The target is the probable chemoreceptor glutamine deamidase CheD from Nitrospirota, possibly a single domain of it: MKISEIRLPIVFLKPGELHMGTNHVAVHTVLGSCVSVTMYNPHKGLAAMCHGLLPNCGCECGSCPEKMKYVECSIVHMINWFYKAGVDKSQIETKVFGGGDVLDKGHCVNALPPERQRLSVGSQNIKAALKVLDEAGFKISAKDVGGNLGRKMFFFTDNGEVLLRKIKKTCTSSQKQMAY

The binder, a minibinder of 74 residues, begins as: MKRIIIAKKESGNIYEFEIDEEDKAVRIRRLGAEDDPENEWILKTPKIKSLESLKEAVVRIRGEDSEVIEIEEQ

Folding the sequences together gives this model.
């Protein structure tokens, strides 16, 4: 699917940003080792999505300057937003994406060598997301995590669905087209 | 069992929608575009359980001019 085929307004979510709202949009992002969690309540039309770069800040205060950069902090913030709106966790459709064992340099996504996969930030980000959600008692309705490829994704905030594509290594063949 | 829907648009483009119940996903491909690195998209949804819900997803993703022309079950 090309971006021009999406009929909702597109909102691009940068690393370390958080989307929360009731407007019907397609929230778009690209994931290498980063993790996105989507949360959706169909009854009130509440939708949230994060884009975490690192698993946790190691701080319990929640006052870190760039707290949405962290997977754990972003998920806790979104959960609290739903709770303040009176939405119970059983009413929240939760999905987890990303955390590839890849080296992300600019617009290129490359698989990590096998000897570096255990040091992967992607694996640590997945673990943090799953741990936080499990400790909060959330069920995950769908996930697409890990592996050796990056992901392009769209989160449709009108119905909670996620459309994604795996990104193959294309940097050398498309560098002139991506020189912008 | 895999269920496959073929949808044709007024432009003449043909799309294959394949249900993967184990992965809770619908895989979407344009026929004749196998060399396009963006040819396969995956809709992650546990909600598609019936032929009618799949037809609704086809229209939502590909537009109201989409006509279902073939249904295949394995």

Every structure and every outcome here is computed: the effects come from a structure prediction model's scoring of the interface, and no experiment has confirmed any of them.

Is the P46E variant, changed in the loop just after the binder's fourth strand, a predicted improvement over the starting design? Yes, an improvement, and E46 is carried into the working design. P46 makes only slight contact with the target's S141. E46 forms a salt bridge with the target's K95, hydrogen-bonds to S141 and lies against E93, although that last neighbour is also negative. Elsewhere, the binder's K24 gains a hydrogen bond to the backbone of S141, while K44 loses its salt bridge with D144 and K47 loses its own with E93. A likely reason for the net gain is that a negative side chain suits K95 in a way proline cannot.

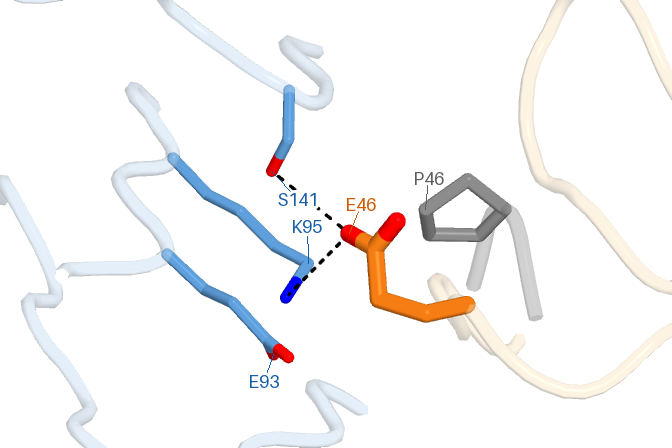
Close-up of P46E, with the old side chain in gray, the new one in orange and the target's E93, K95 and S141 in blue. Throughout, dashed lines are the polar contacts of just the one model drawn; only those that persist from model to model count as bonds in the text.

How does I42V, in the binder's fourth strand, affect the predicted favourability of binding? It goes down, so I42 stays. V42 keeps both the backbone pairing with the target's L164 and the packing against that residue. The one listed loss is next door, where the binder's K44 no longer hydrogen-bonds to the backbone of K143. Valine is slightly smaller than isoleucine and may cover L164 less fully, but the contacts explain little of this result.

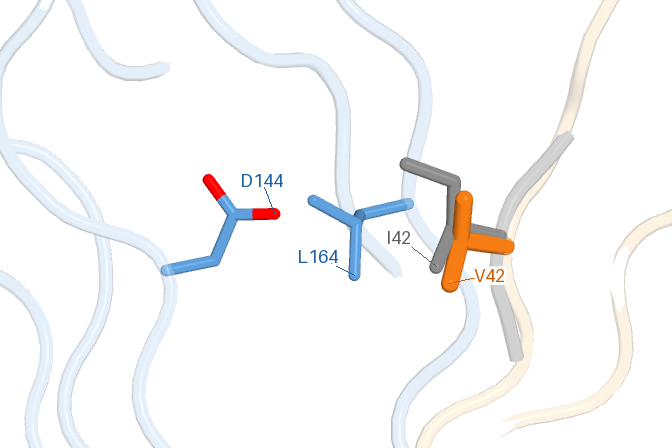
Close-up of I42V beside the target's D144 and L164.

Does L43T, one residue along the same strand, enhance the predicted binding of the binder to the target? No, it reduces it by a wide margin, and L43 is kept. L43 packs on the target's E161 and L163. T43 still touches L163 and adds a hydrogen bond to the backbone of V162, but it gives up the packing on E161. The whole pose also shifts: K44 gains a salt bridge with D144, while K24 and K44 lose their hydrogen bonds to the backbones of S141 and K143. The probable cause is that threonine is smaller and more polar than leucine, and one new hydrogen bond doesn't make up for the lost greasy surface.

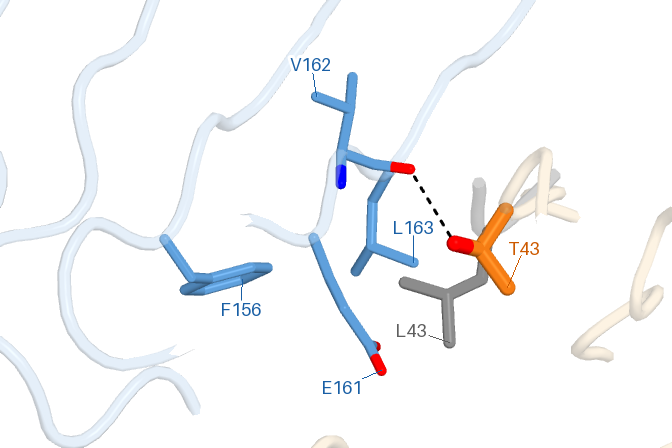
Close-up of L43T with the target's F156, E161, V162 and L163.

Does R60G, in the binder's first helix, confer improved recognition of the target, as modelled? No, recognition worsens, and R60 remains. In the working design R60 forms salt bridges with the target's D158 and E161. G60 has no side chain to replace them and makes no steady contact. The binder settles into a shifted pose in which S11 and N13 reach the target's E5 and Y15 packs on M1, but I42 loses its packing on L164. It seems that these new contacts don't repay the loss of a positive charge facing two acidic residues.

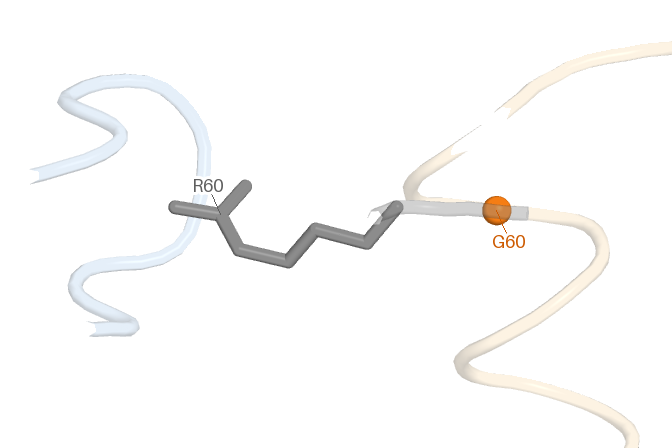
Close-up of R60G, with the old binder laid onto the new pose and no target residue near enough to be drawn.

Should T45N, at the end of the fourth strand, be avoided? Yes, predicted binding drops, and T45 stays. The surprise is that N45 does locally just what T45 does: it hydrogen-bonds to the target's E161 and packs against it. The differences lie elsewhere, in a shifted pose. S11, N13 and Y15 of the binder all gain hydrogen bonds to E5, while K24 lets go of S141, P37 of K168 and I42 of L164. The contacts at position 45 don't account for the drop; the loss of packing around it may contribute.

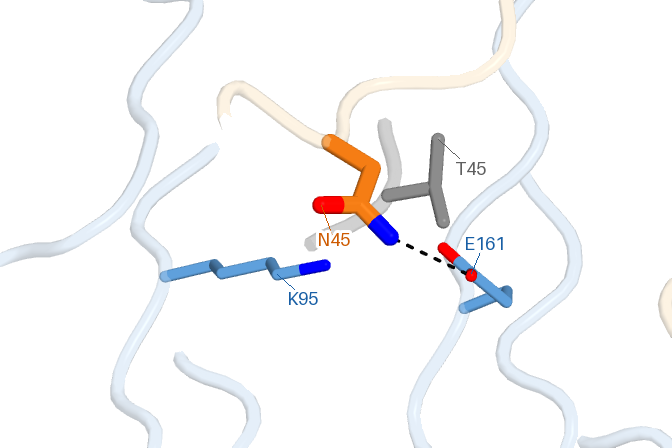
Close-up of T45N with the target's K95 and E161.

Would the L43V variant be expected to bind the target less well than the working design? Yes, less well, so leucine holds its place again. V43 stays greasy but is shorter, and it only grazes the target's E161, V162 and L163, where L43 packs firmly on E161 and L163. Its neighbour T45 also loses both its hydrogen bond to E161 and its packing there. A new salt bridge between the binder's K47 and the target's E93 doesn't rescue the result. Side-chain size appears to matter here, as well as greasiness.

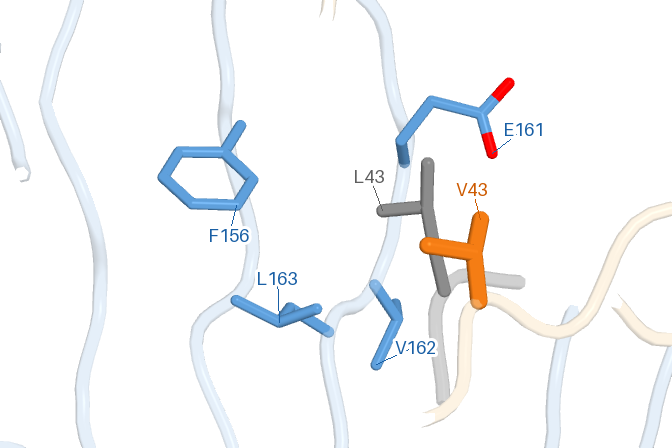
Close-up of L43V with the target's F156, E161, V162 and L163.

Is K44R, in the middle of the fourth strand, a predicted improvement over the working design? No, it's probably a step backward, though the call is a tentative one, and K44 is kept. R44 still packs on the target's K95 and F97, adds V162 and forms a salt bridge with D144. In exchange, the hydrogen bond from K44 to the backbone of K143 goes, as does the one from K24 to the backbone of S141. Both side chains are positive, and both sit close to the positive K95, which may limit what either can offer.

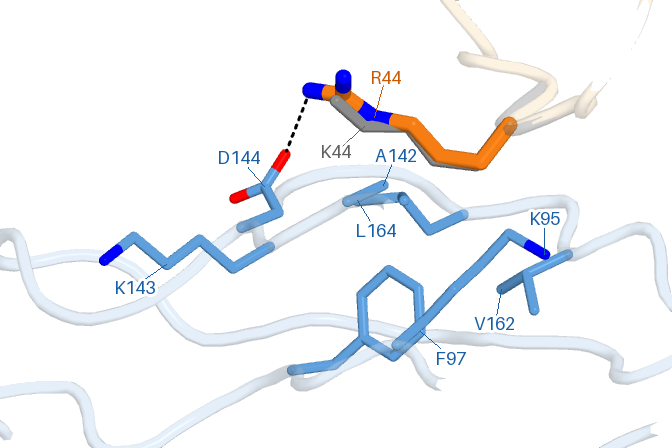
Close-up of K44R among the target's K95, F97, A142, K143, D144, V162 and L164.

How is the predicted favourability of binding affected by K44F? It goes up, and F44 joins E46 in the working design. The lysine packs on K95 and F97 and hydrogen-bonds to the backbone of K143. The phenylalanine gives up that hydrogen bond but packs on five target residues: K95, F97, D144, V162 and L164. The backbone pairing with V162 is unchanged. There are costs, since K24 loses S141, W41 loses M1 and I42 loses its packing on L164. The likely gain is a broad, uncharged aromatic ring set against a largely greasy patch.

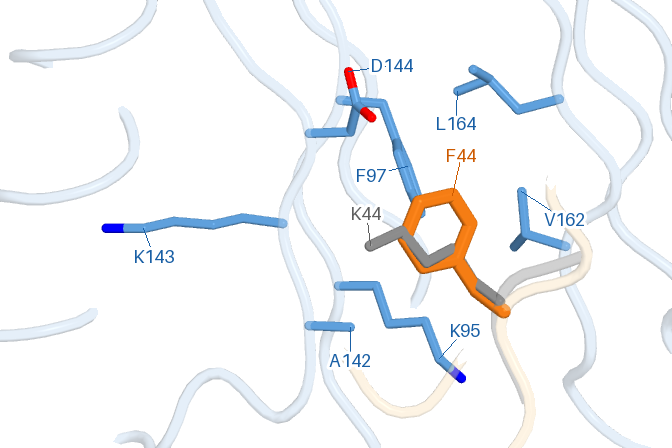
Close-up of K44F among the target's K95, F97, A142, K143, D144, V162 and L164.

Does W41E, at the start of the fourth strand, enhance the modelled binding of the binder to the target? Yes, it enhances binding, and E41 is carried forward with E46 and F44. On contact counting alone this is unexpected. W41 packs on the target's F154, L163, L164, R165 and M178, whereas E41 keeps only R165 and adds a hydrogen bond to the backbone of M1. Meanwhile E46 regains its salt bridge with K95. One plausible reason is that a negative side chain suits the positive R165, although no salt bridge between them is seen.

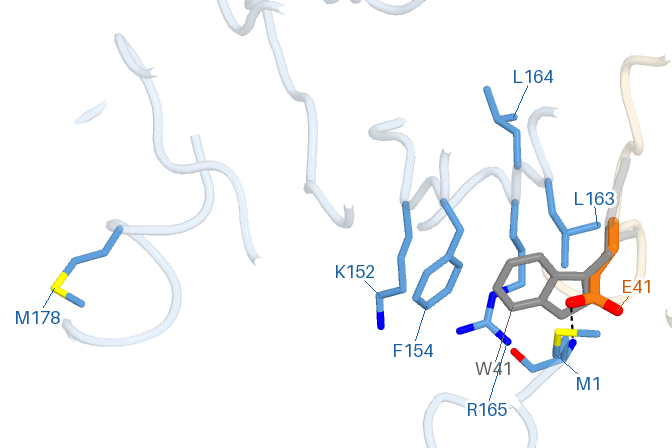
Close-up of W41E with the target's M1, K152, F154, L163, L164, R165 and M178.

Does E46Y confer improved predicted recognition of the target? No, recognition worsens, and E46 stays. Y46 packs on the target's E93 and S141, so it isn't idle. What it lacks is the salt bridge with K95 and the hydrogen bond to S141. Tyrosine carries no charge to offer K95, and its extra bulk doesn't seem to compensate.

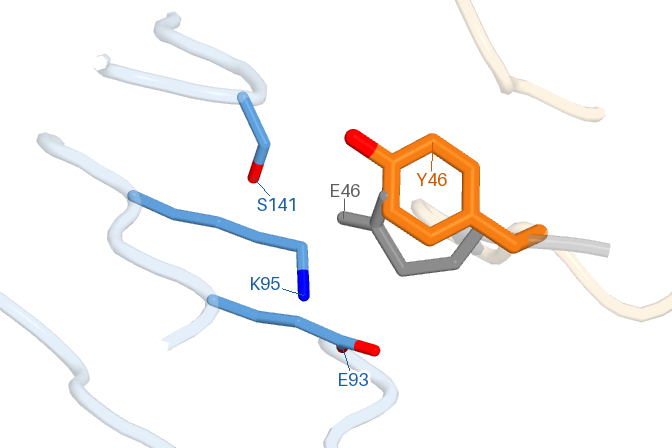
Close-up of E46Y with the target's E93, K95 and S141.

Should F44H be avoided? Yes, predicted binding drops, and F44 is retained. H44 is also aromatic and still packs on the target's K95, F97 and A142, with the backbone pairing to V162 intact. It loses the packing on D144, V162 and L164. Histidine's ring is smaller and more polar than phenylalanine's, which probably makes it a poorer partner for the greasy V162 and L164.

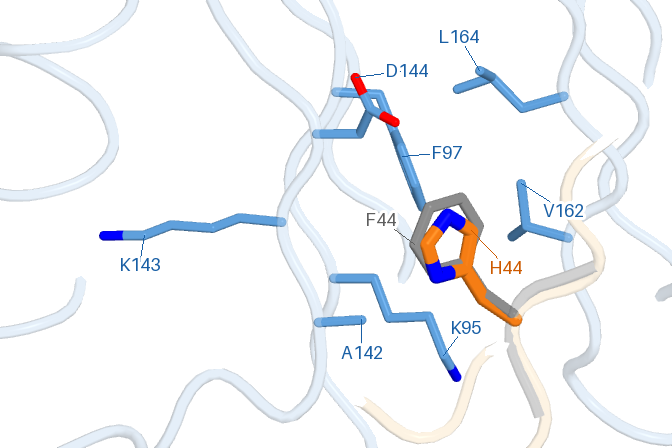
Close-up of F44H among the target's K95, F97, A142, K143, D144, V162 and L164.

Would the R60N variant be expected to bind less well than the working design? Yes, much less well, and R60 stays. R60 holds a salt bridge with the target's E161. N60 is shorter and uncharged, and it makes only passing contact with I3. The pose shifts, and F44 loses its packing on K95. Losing the charge that answers E161 is the likeliest local reason.

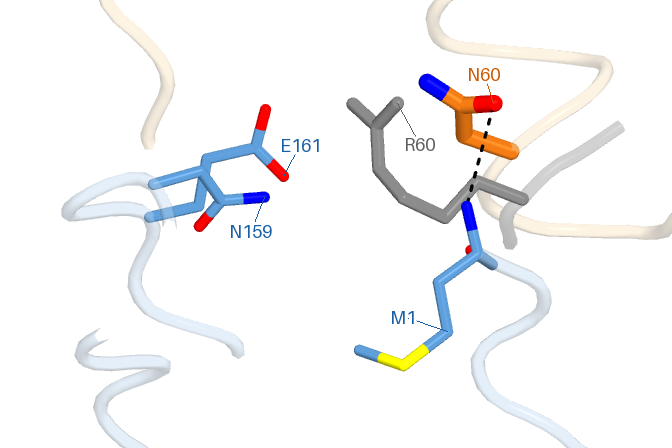
Close-up of R60N with the target's M1, N159 and E161.

Is F44L a predicted improvement over the working design? No, it's a large step backward, and the phenylalanine remains. L44 is greasy too, yet it packs only on the target's F97, where F44 also covers K95, A142, D144, V162 and L164. The backbone pairing with V162 survives, but the pose shifts and E46 no longer packs on E93. Leucine has no aromatic ring and probably leaves much of this patch uncovered.

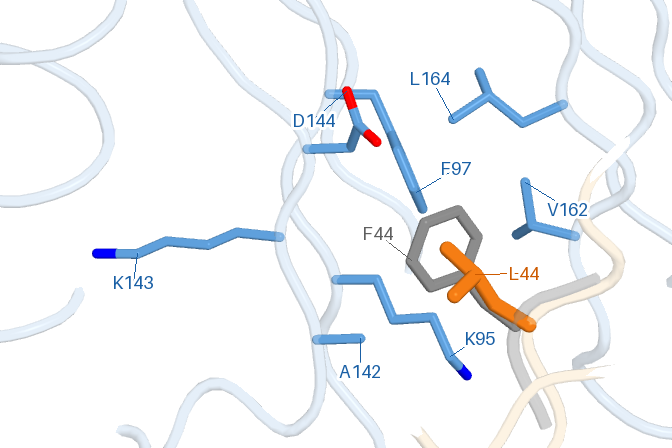
Close-up of F44L among the target's K95, F97, A142, K143, D144, V162 and L164.

How does R60Y affect the predicted favourability of binding? It goes down sharply, so R60 is kept. Y60 does find a partner, packing on the target's M1 and pairing with it backbone to backbone. The salt bridge with E161 is gone, however. As with the other replacements here, the missing positive charge is the plainest explanation.

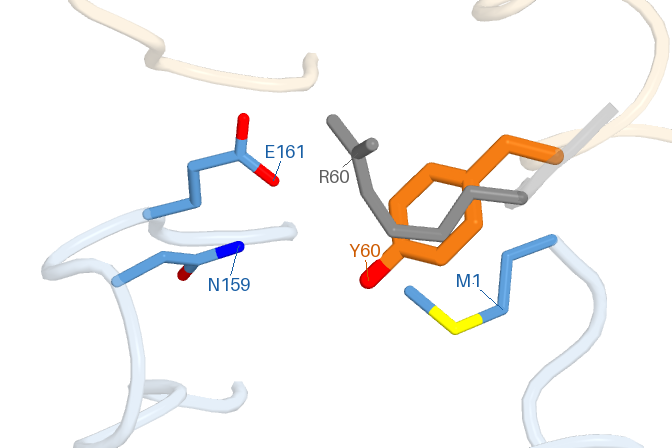
Close-up of R60Y with the target's M1, N159 and E161.

Does E46N enhance the predicted binding of the binder to the target? No, it reduces binding, and E46 stays. N46 is polar but neutral, and it only brushes E93, losing both K95 and S141. The binder's K47 gains a hydrogen bond to the backbone of N159, which doesn't offset the change. Polarity without a negative charge seems not to be enough at this spot.

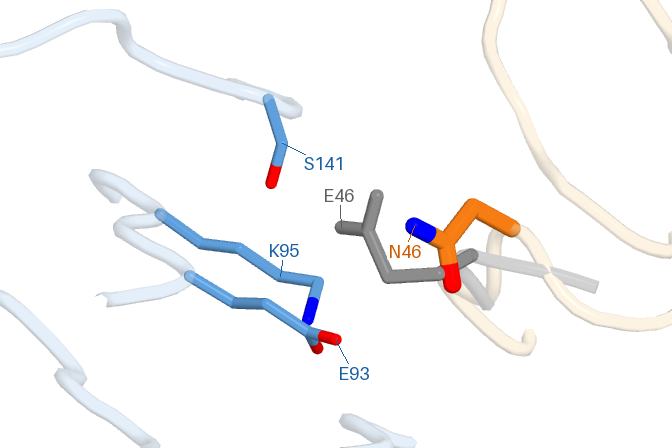
Close-up of E46N with the target's E93, K95 and S141.

Does F44Q confer improved recognition of the target, as predicted? No, recognition is far worse, and F44 is kept. Q44 hydrogen-bonds to the target's K95 and packs on K95 and A142, and K24 recovers its hydrogen bond to the backbone of S141. Against that, the packing on F97, D144, V162 and L164 disappears. A polar, non-aromatic side chain is probably a poor match for those greasy neighbours.

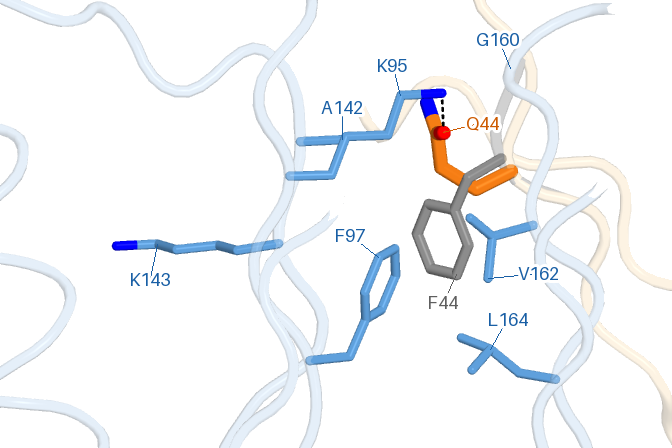
Close-up of F44Q among the target's K95, F97, A142, K143, G160, V162 and L164.

The best design overall is therefore the one carrying P46E, K44F and W41E, predicted to be far better than the starting design: MKRIIIAKKESGNIYEFEIDEEDKAVRIRRLGAEDDPENEEILFTEKIKSLESLKEAVVRIRGEDSEVIEIEEQ

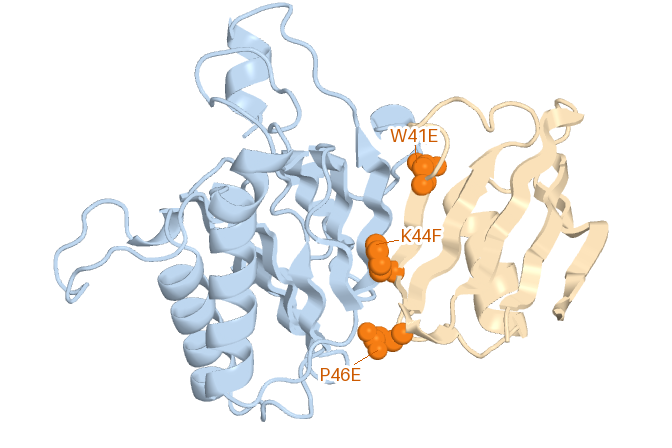
The whole final complex, with the target in pale blue, the binder in pale orange and the side chains that differ from the start as orange spheres.

What does this target want from a binder? The predictions favor a strand, residues 41 to 45, laid along the target's own strand from E161 to R165, with a loop residue and a helix residue adding charge at its edges.

Position 44 wants a large, greasy aromatic side chain over F97, V162 and L164. Phenylalanine outranks lysine there, while histidine, leucine and glutamine all fall short of phenylalanine, so neither a ring nor greasiness is sufficient alone. Position 43 wants leucine's full size against E161 and L163; valine and threonine both lose ground. Position 42 favors isoleucine over valine and position 45 threonine over asparagine, though each rests on one comparison that the contacts explain poorly.

Charge should be matched to its partner. Position 46 favors glutamate, near K95 and S141, over proline, tyrosine and asparagine. Position 60 favors arginine, facing E161, over glycine, asparagine and tyrosine. Position 41 favors glutamate over tryptophan beside R165, but that too is a single comparison.

The things to avoid are trimming the greasy side chains at 43 and 44, removing the charges at 46 and 60, and assuming that a new hydrogen bond or a longer list of contacts will make up for either.